# Designing a nanobody against an NTP transferase domain protein

The target is an NTP transferase domain-containing protein from the Bacteroidota/Chlorobiota group, possibly a single domain of it. The site is a largely hydrophobic surface of helices, strands and loops with polar edges.

Target sequence: MKAQTGVVILAGGRSERMKYPKCYLQIRGQTFAEAIATAYADAGFPAVGLVIRREYTSGEWEQHFQTVMTRLAFAHILDTDAGRFYSVRSGLTTFADADFCFIHNVDNPVISTTTIQTLWQNRAMNGYTECRHKGRGGHPILLSRPVIHRIIEMKQTECNLRDVLRGFAKNTVNVDSADVLRNINTADDYRHLVDSYNP

Starting nanobody: EVQLQASGGGLVQAGGSLRLSCAASRSFSRILAMGWYRQAPGKQRELVASIYNNGVMIYPDSVKGRFAISRDNAENTVYLQMNSLKPEDTAVYYCNTRTLWGTEFWGQGTQVTVSS

This is the structural model for those sequences.
């Protein structure tokens, strides 16, 4: 039996460089949020939550949000201008009793089940695990319960997640896939991604 | 164990309304979402409405604007208000609950028949 393990997809950013919510950009017929959730479910982790800004759940985005939610276990809707730490803490509150939780940035939409399973197999019991490809770090990270609890219990809302994680042991796994370093931040990044699947 | 008791089905003319209810046998803090699904003969079961413990509600396009899900936490009950009913809404309607970790509990179906 697998331990109770959640997945938090971070989509709380404003996407100012893209001028479009990244979670709704599409690759191979799925939105980024759906593609990520599907990869985790296929790897055996179907408890996937999304942290998303309220403005992207209504109006012109409502149909996109409804579609994405058919694939997700939960959405945590942000009403404030959130930093990364606040988004992570918000998403983790749903998984407060989890043994582990993956944190996955929506701007990194491609991940294989092999990479997910490698992180899982190398999970830290009292710390966290991250990927590397050719010496560079990436997403996702896999948090243990002590780390989840520390983040949830912090009263501060504006701090640096990296500083909090420094207090914990880090496992590092090396993966062959460069996809863990592929972040989609600009329209050119997106076009290149789409062209790689529609040559 | 959670037992789900669904009621409120029946025969109604097109354009009419029905209200389905589904009572859970006990309060269950691990329930993440409650919902309604339907299955017409020869078709797969499909989502009709879902409501999460944080108030997020999900409706497919086929029922959006006509159906409304709600819940009464004090009574451990979820409701489906069905307005402007059409013959294509004819189906057996099932309520379910889902935990965060994917465990589901299903109620007995209740027949809804919409005559032209």
């Amino acid at each position: 039996m697998k331990a109770q393990t959640g997945v938090v997809i971070l989509a709380g950013g404003r996407s100012e460089r893209m001028k479009y919510p990244k979670c709704y950009l599409q690759i191979r017929g799925q939105t980024f949020a759906e593609a990520i959730a599907t990869a985790y479910a296929d790897a055996g982790f179907p408890a996937v939550g999304l942290v998303i800004r309220r403005e992207y759940t209504s109006g012109e985005w409502e149909q996109h949000f409804q579609t994405v939610m058919t694939r997700l276990a939960f959405a945590h809707i942000l009403d404030t201008d959130a930093g990364r730490f606040y988004s992570v803490r918000s998403g983790l509150t749903t998984f407060a009793d989890a043994d582990f939780c993956f944190i996955h940035n929506v701007d990194n939409p491609v991940i294989s089940t092999t990479t997910i399973q490698t992180l899982w197999q190398n999970r830290a019991m009292n710390g966290y695990t991250e990927c590397r490809h050719k010496g560079r770090g990436g997403h996702p990270i896999l948090l243990s319960r002590p780390v989840i609890h520390r983040i949830i219990e912090m009263k501060q809302t504006e701090c640096n997640l990296r500083d909090v994680l420094r207090g914990f042991a880090k496992n590092t796994v090396n993966v062959d896939s460069a996809d863990v370093l592929r972040n989609i931040n600009t329209a050119d990044d997106y076009r290149h991604l789409v062209d790689s699947y529609n040559p | 164990e959670v037992q789900l008791q669904a009621s409120g089905g029946g025969l109604v003319q097109a354009g009419g309304s029905l209200r389905l209810s589904c009572a859970a046998s006990r309060s269950f803090s691990r329930i993440l979402a409650m919902g309604w699904y339907r299955q017409a003969p020869g078709k797969q079961r499909e989502l009709v409405a879902s409501i999460y413990n944080n108030g997020v509600m999900i409706y497919p396009d086929s029922v959006k604007g006509r159906f409304a899900i709600s819940r009464d936490n004090a009574e451990n009950t979820v409701y489906l208000q069905m307005n402007s009913l059409k013959p294509e809404d004819t189906a057996v309607y099932y309520c379910n609950t889902r935990t965060l970790w994917g465990t589901e509990f299903w109620g007995q179906g209740t027949q809804v028949t919409v005559s032209s």

Numbering runs sequentially along each chain, without an antibody scheme. All structures and outcomes here are predictions, untested by experiment. Every replacement is in the binder, and each variant is built on and compared with the running best.

## CDR3, CDR2 and the hydrophobic surface

Problem: Predict how glycine in place of Leu100 affects complex formation.

Solution: Complex formation is predicted to be strongly disfavoured. Leu100 rests against target Thr94 and Phe95, whereas the variant has no reliable pose. Glycine probably leaves that surface uncovered and loosens CDR3.

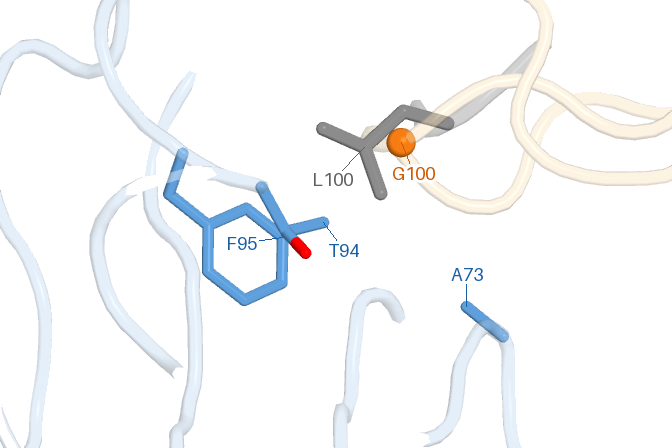
Glycine in place of Leu100 near target Thr94 and Phe95, with the old side chain gray, the new residue orange and the target blue. Each close-up shows one of several predicted models, with close polar atoms joined by dashes; the text follows the consensus of the predictions, so the two can differ.

Problem: Is the variant with phenylalanines in place of Asn54 and Val56 a poorer predicted binder than the running best?

Solution: Yes, much poorer. Asn54 lies against target Phe74 and hydrogen-bonds to the Ala75 backbone, while Val56 meets target Phe65 and Ile77. The variant cannot be placed confidently; two rings may overcrowd CDR2.

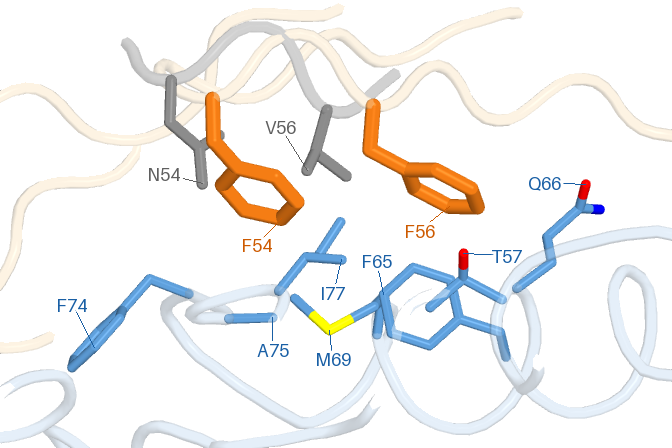
Phenylalanines in place of Asn54 and Val56, with target Phe65, Phe74, Ala75 and Ile77.

Problem: How would phenylalanine in place of Leu100 change the interaction?

Solution: It is expected to weaken it. Leucine's fit against target Thr94 and Phe95 gives way to an uncertain pose. Both side chains are hydrophobic, so shape probably matters.

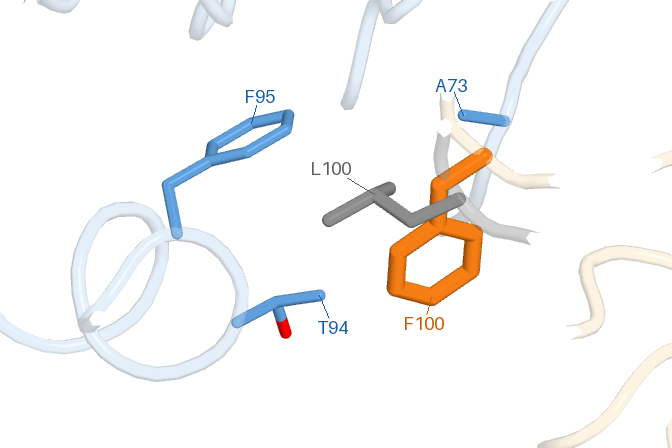
Phenylalanine in place of Leu100, with target Ala73, Thr94 and Phe95.

Problem: With arginine in place of Asn54 and glutamate in place of Tyr59, does the modelled binder bind more or less avidly?

Solution: Far less avidly, it seems. The original residues hydrogen-bond to target Ala75 and Gln66 respectively, and no dependable pose forms without them. Either new charge, or arginine's length, could be responsible.

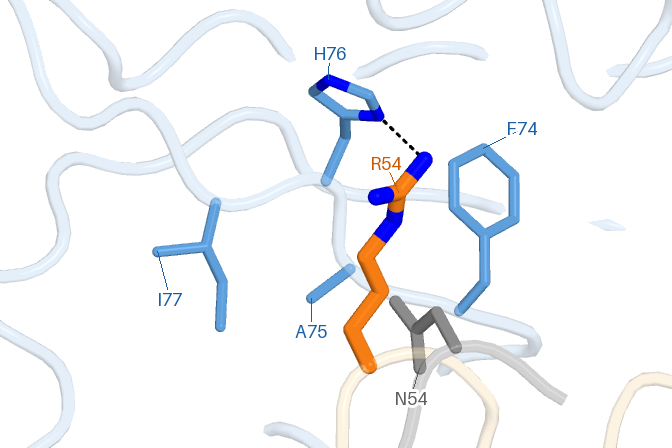
Arginine in place of Asn54, with target Phe74, Ala75 and His76.

Problem: Does the variant with isoleucine in place of Asn54 retain less predicted affinity?

Solution: Yes, far less, and its pose is unresolved. Isoleucine cannot copy the side-chain hydrogen bond to target Ala75, and its branched bulk may fit poorly beside target Phe74.

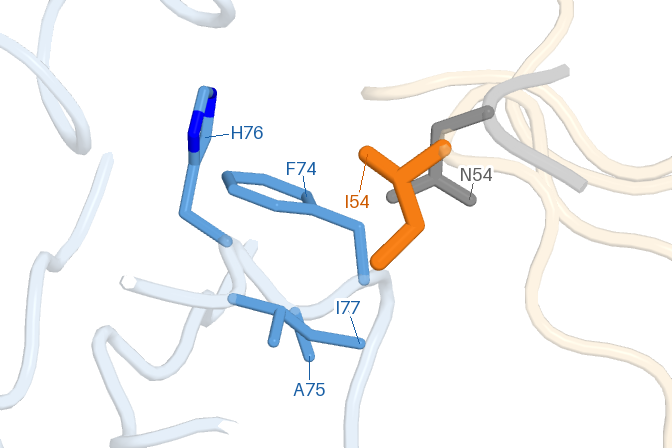
Isoleucine in place of Asn54, with target Phe74, Ala75 and Ile77.

Problem: What does threonine in place of Met57 do to predicted affinity?

Solution: It leaves it about unchanged, and Met57 stays. Both residues bond to target Gln66 through their backbone, which likely explains the tolerance. The salt bridge from binder Lys64 to target Glu62 disappears at no evident cost.

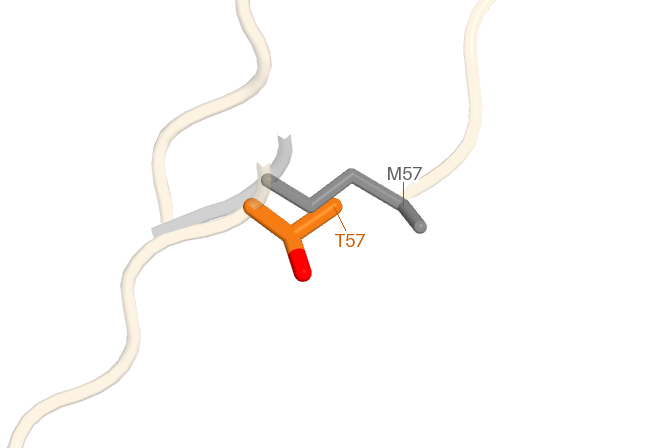
Threonine in place of Met57, with no target residue close enough to draw.

Problem: Predict the effect on complex formation of lysine in place of Arg98 and threonine in place of Leu100.

Solution: Complex formation is predicted to be disfavoured. Arg98 only grazes target Ala73, and lysine only grazes target Met69 and Leu72. Thr100 keeps target Phe95 but loses Thr94. Reduced coverage is a plausible cause, though neither replacement is tested alone.

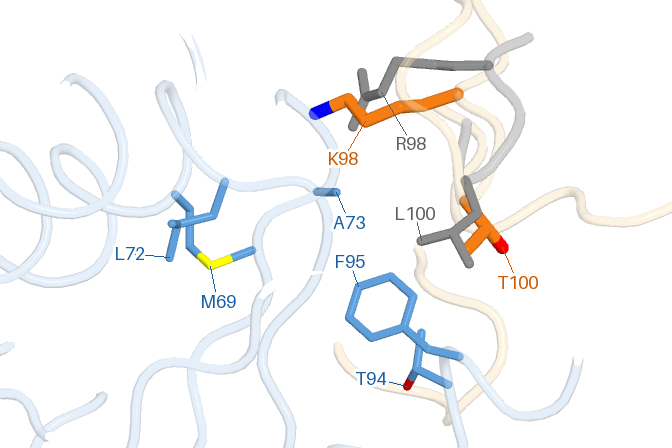
Lysine in place of Arg98 and threonine in place of Leu100, with target Met69, Leu72, Thr94 and Phe95.

Problem: Is the variant with only phenylalanine in place of Asn54 a poorer predicted binder?

Solution: Yes, by a wide margin. Asparagine's contacts with target Phe74 and Ala75 give way to an unreliable pose, even with Val56 intact. Together with the isoleucine result, this suggests little room for bulk.

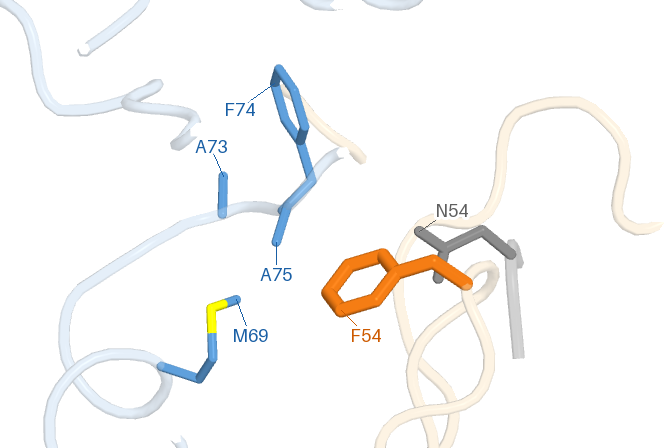
Phenylalanine in place of Asn54, with target Ala73, Phe74 and Ala75.

Problem: How would tryptophan in place of Tyr52 change the interaction?

Solution: It is predicted to weaken it. Tyr52 lies against target Met69 and Phe74 and hydrogen-bonds to the Leu72 backbone. Tryptophan is larger and lacks the hydroxyl, which may explain why no convincing pose emerges.

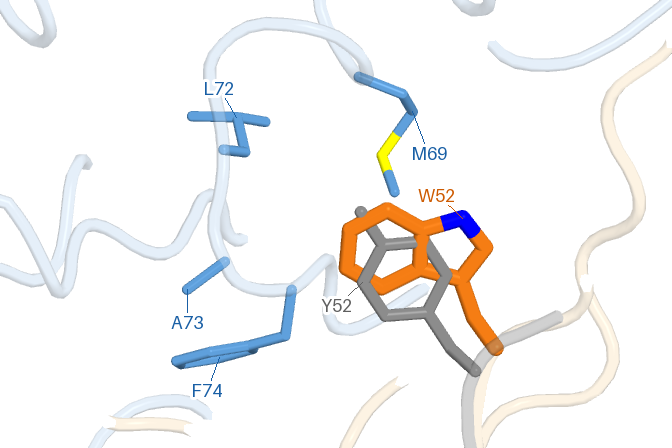
Tryptophan in place of Tyr52, with target Met69, Leu72 and Phe74.

## CDR1 and the surface around target Ala73

Problem: With threonine in place of Leu32, does the modelled binder bind more or less avidly?

Solution: More avidly, it seems, and this becomes the running best. Leucine packs against target Ala73 and Phe74, whereas threonine hydrogen-bonds to the Ala73 backbone. Binder Tyr52 leaves target Phe74 and gains a bond to the Met69 backbone. A smaller, polar residue may let the loops settle better.

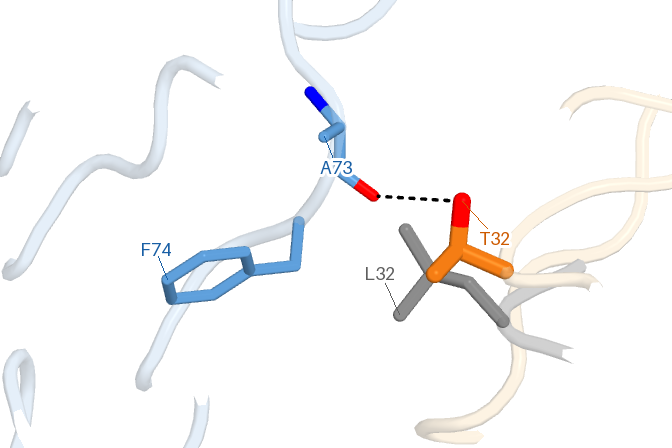
Threonine in place of Leu32, with target Ala73 and Phe74.

Problem: Does the variant with isoleucine in place of Phe28 retain less predicted affinity?

Solution: No, it holds more, and Ile28 is carried forward. Neither residue touches the target consistently, and binder Thr32 even loses its bond to target Ala73. The contacts do not explain the gain; CDR1 shape might.

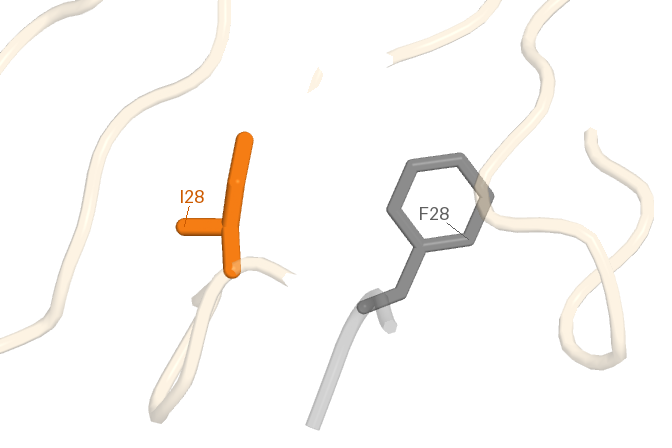
Isoleucine in place of Phe28, with the old binder laid onto the new pose and no target residue close enough to draw.

Problem: What do isoleucine in place of Thr32 and asparagine in place of Tyr59 do to predicted affinity?

Solution: They lower it. Thr32 now just brushes target Ala73, while Ile32 packs against target Phe74, as binder Tyr52 does again. Asn59 makes a backbone bond to target Gln66, which Tyr59 only skims here. Added contacts thus guarantee nothing. The arrangement resembles the earlier one with Leu32, but either replacement could be the cause.

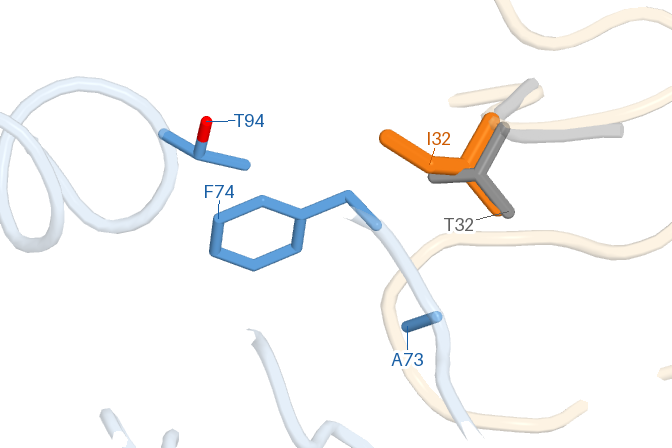
Isoleucine in place of Thr32, with target Ala73, Phe74 and Thr94.

## CDR2 along the helix bearing target Met69

Problem: Predict the effect on complex formation of serine in place of Asn54 and isoleucine in place of Val56.

Solution: Complex formation is predicted to be favoured, and both join the running best. Ser54 makes no lasting contact, so the bond to target Ala75 is dispensable here. Ile56 extends valine's contact with target Phe65 to Met69 and Ile77. Binder Tyr52 regains its bond to target Leu72, and binder Leu100 reaches target Ala47. Fuller packing may help, though credit belongs to the pair.

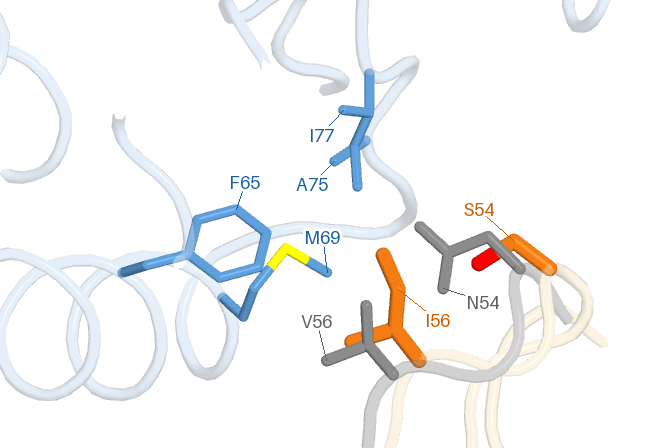
Serine in place of Asn54 and isoleucine in place of Val56, with target Phe65, Met69, Ala75 and Ile77.

Problem: Is the variant with threonine in place of Ile58 a poorer predicted binder?

Solution: Yes, far poorer. Ile58 covers target Gln66 and Met69, but threonine reaches only Gln66, and binder Tyr52 loses its bond to target Leu72. Met69 probably needs a larger hydrophobic partner.

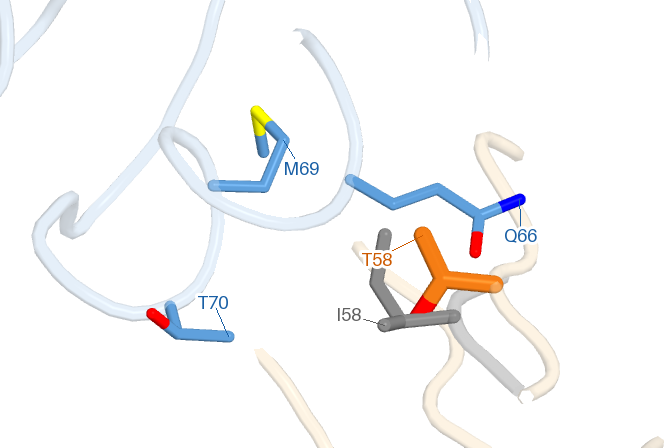
Threonine in place of Ile58, with target Gln66, Met69 and Thr70.

## The flanking loops and their CDR2 partners

Problem: How would leucine in place of Arg30 and methionine in place of Ile56 change the interaction?

Solution: They are expected to weaken it greatly. Arg30 bonds to the target Thr94 backbone and forms a salt bridge with target Asp97; leucine does neither. Met56 keeps target Phe65 and Met69 but misses Ile77. Binder Thr32, Tyr52 and Leu100 also shed contacts, and the blame cannot be divided.

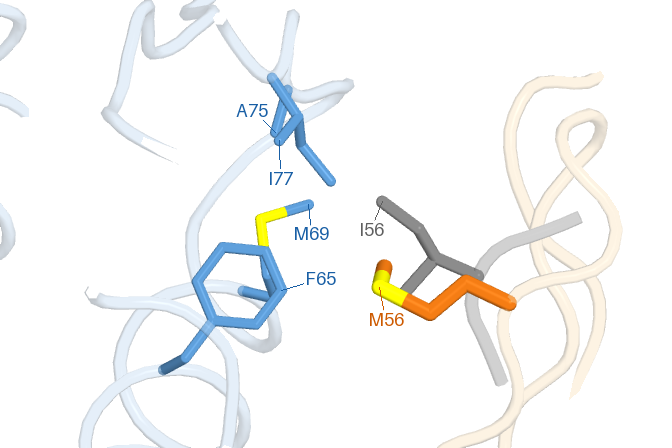
Methionine in place of Ile56, with target Phe65, Met69 and Ile77.

Problem: With serine in place of Tyr59 and phenylalanine in place of Leu100, does the modelled binder bind more or less avidly?

Solution: Much less avidly, it seems. Ser59 preserves the backbone bond to target Gln66. Phe100 trades target Ala47 for Ala73, while binder Arg30 and Tyr52 lose their bonds to target Thr94 and Leu72. The ring is the likelier cause, given its earlier result alone, but serine may contribute.

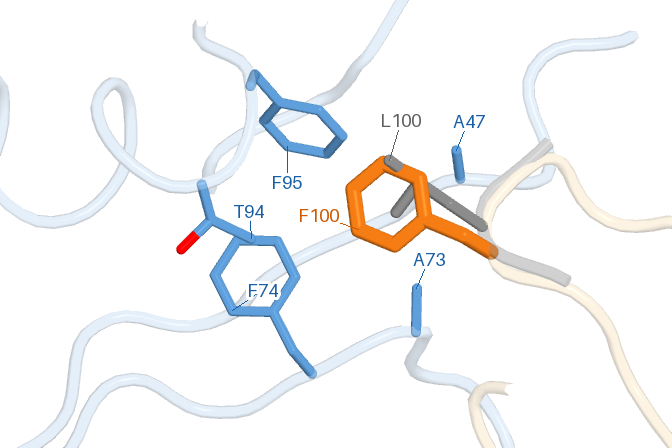
Phenylalanine in place of Leu100, with target Ala47, Ala73, Phe74 and Phe95.

Problem: Does the variant with proline in place of Ile58 retain less predicted affinity?

Solution: Yes, much less. Like threonine, proline keeps target Gln66 but loses Met69, and it may also strain the backbone. Binder Thr32 regains its bond to target Ala73, but binder Tyr52, Ile56 and Leu100 lose target Leu72, Met69 and Ala47 respectively.

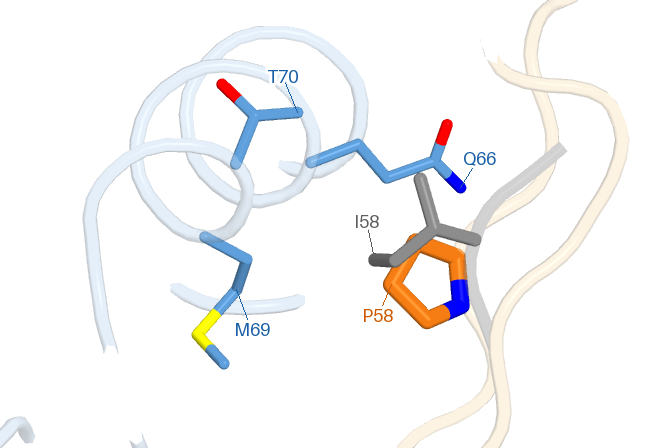
Proline in place of Ile58, with target Gln66, Met69 and Thr70.

Problem: What does phenylalanine in place of Trp101 do to predicted affinity?

Solution: It lowers it. Both rings touch target Gln4, Thr5, Ala47, Phe95 and Ala98, but binder Thr32 slips off target Ala73 and binder Leu100 off target Ala47. The larger indole probably fills the space better and steadies its neighbours.

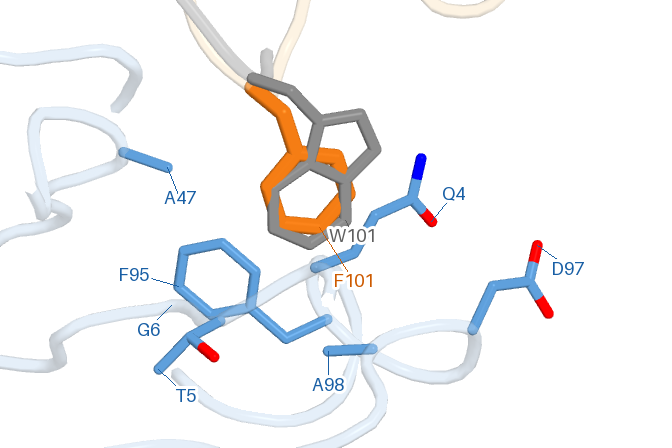
Phenylalanine in place of Trp101, with target Gln4, Thr5, Ala47, Phe95 and Ala98.

## What the target wants

The overall best carries Ile28, Thr32, Ser54 and Ile56. Its modelled interface is confident, and it is predicted to bind far better than the start.

Final sequence: EVQLQASGGGLVQAGGSLRLSCAASRSISRITAMGWYRQAPGKQRELVASIYNSGIMIYPDSVKGRFAISRDNAENTVYLQMNSLKPEDTAVYYCNTRTLWGTEFWGQGTQVTVSS

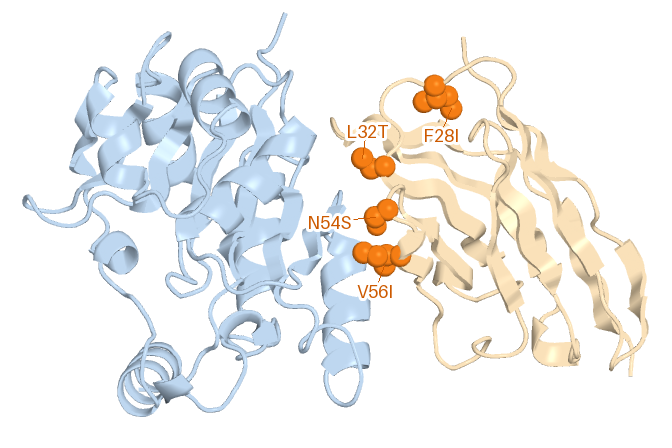
The final complex, with the target pale blue, the binder pale orange and the changed side chains as orange spheres.

The predictions favour two closely fitted hydrophobic patches. Binder Ile56 and Ile58 cover target Phe65, Met69 and Ile77, while binder Leu100 and Trp101 cover the surface around target Ala47 and Phe95. Between them, binder Tyr52 supplies a ring for packing and hydrogen bonds to the backbone of target Met69 and Leu72.

At the edges, the best model pairs binder Arg30 with target Asp97 and binder Lys64 with target Glu62, though the latter looks dispensable. Elsewhere in the binder, the predictions favour small polar residues at 32 and 54 (serine being tested only alongside Ile56) and isoleucine at 28, and they tolerate threonine at 57. They argue against bulk at 54, tryptophan at 52, smaller residues at 58 or 101, and glycine or phenylalanine at 100.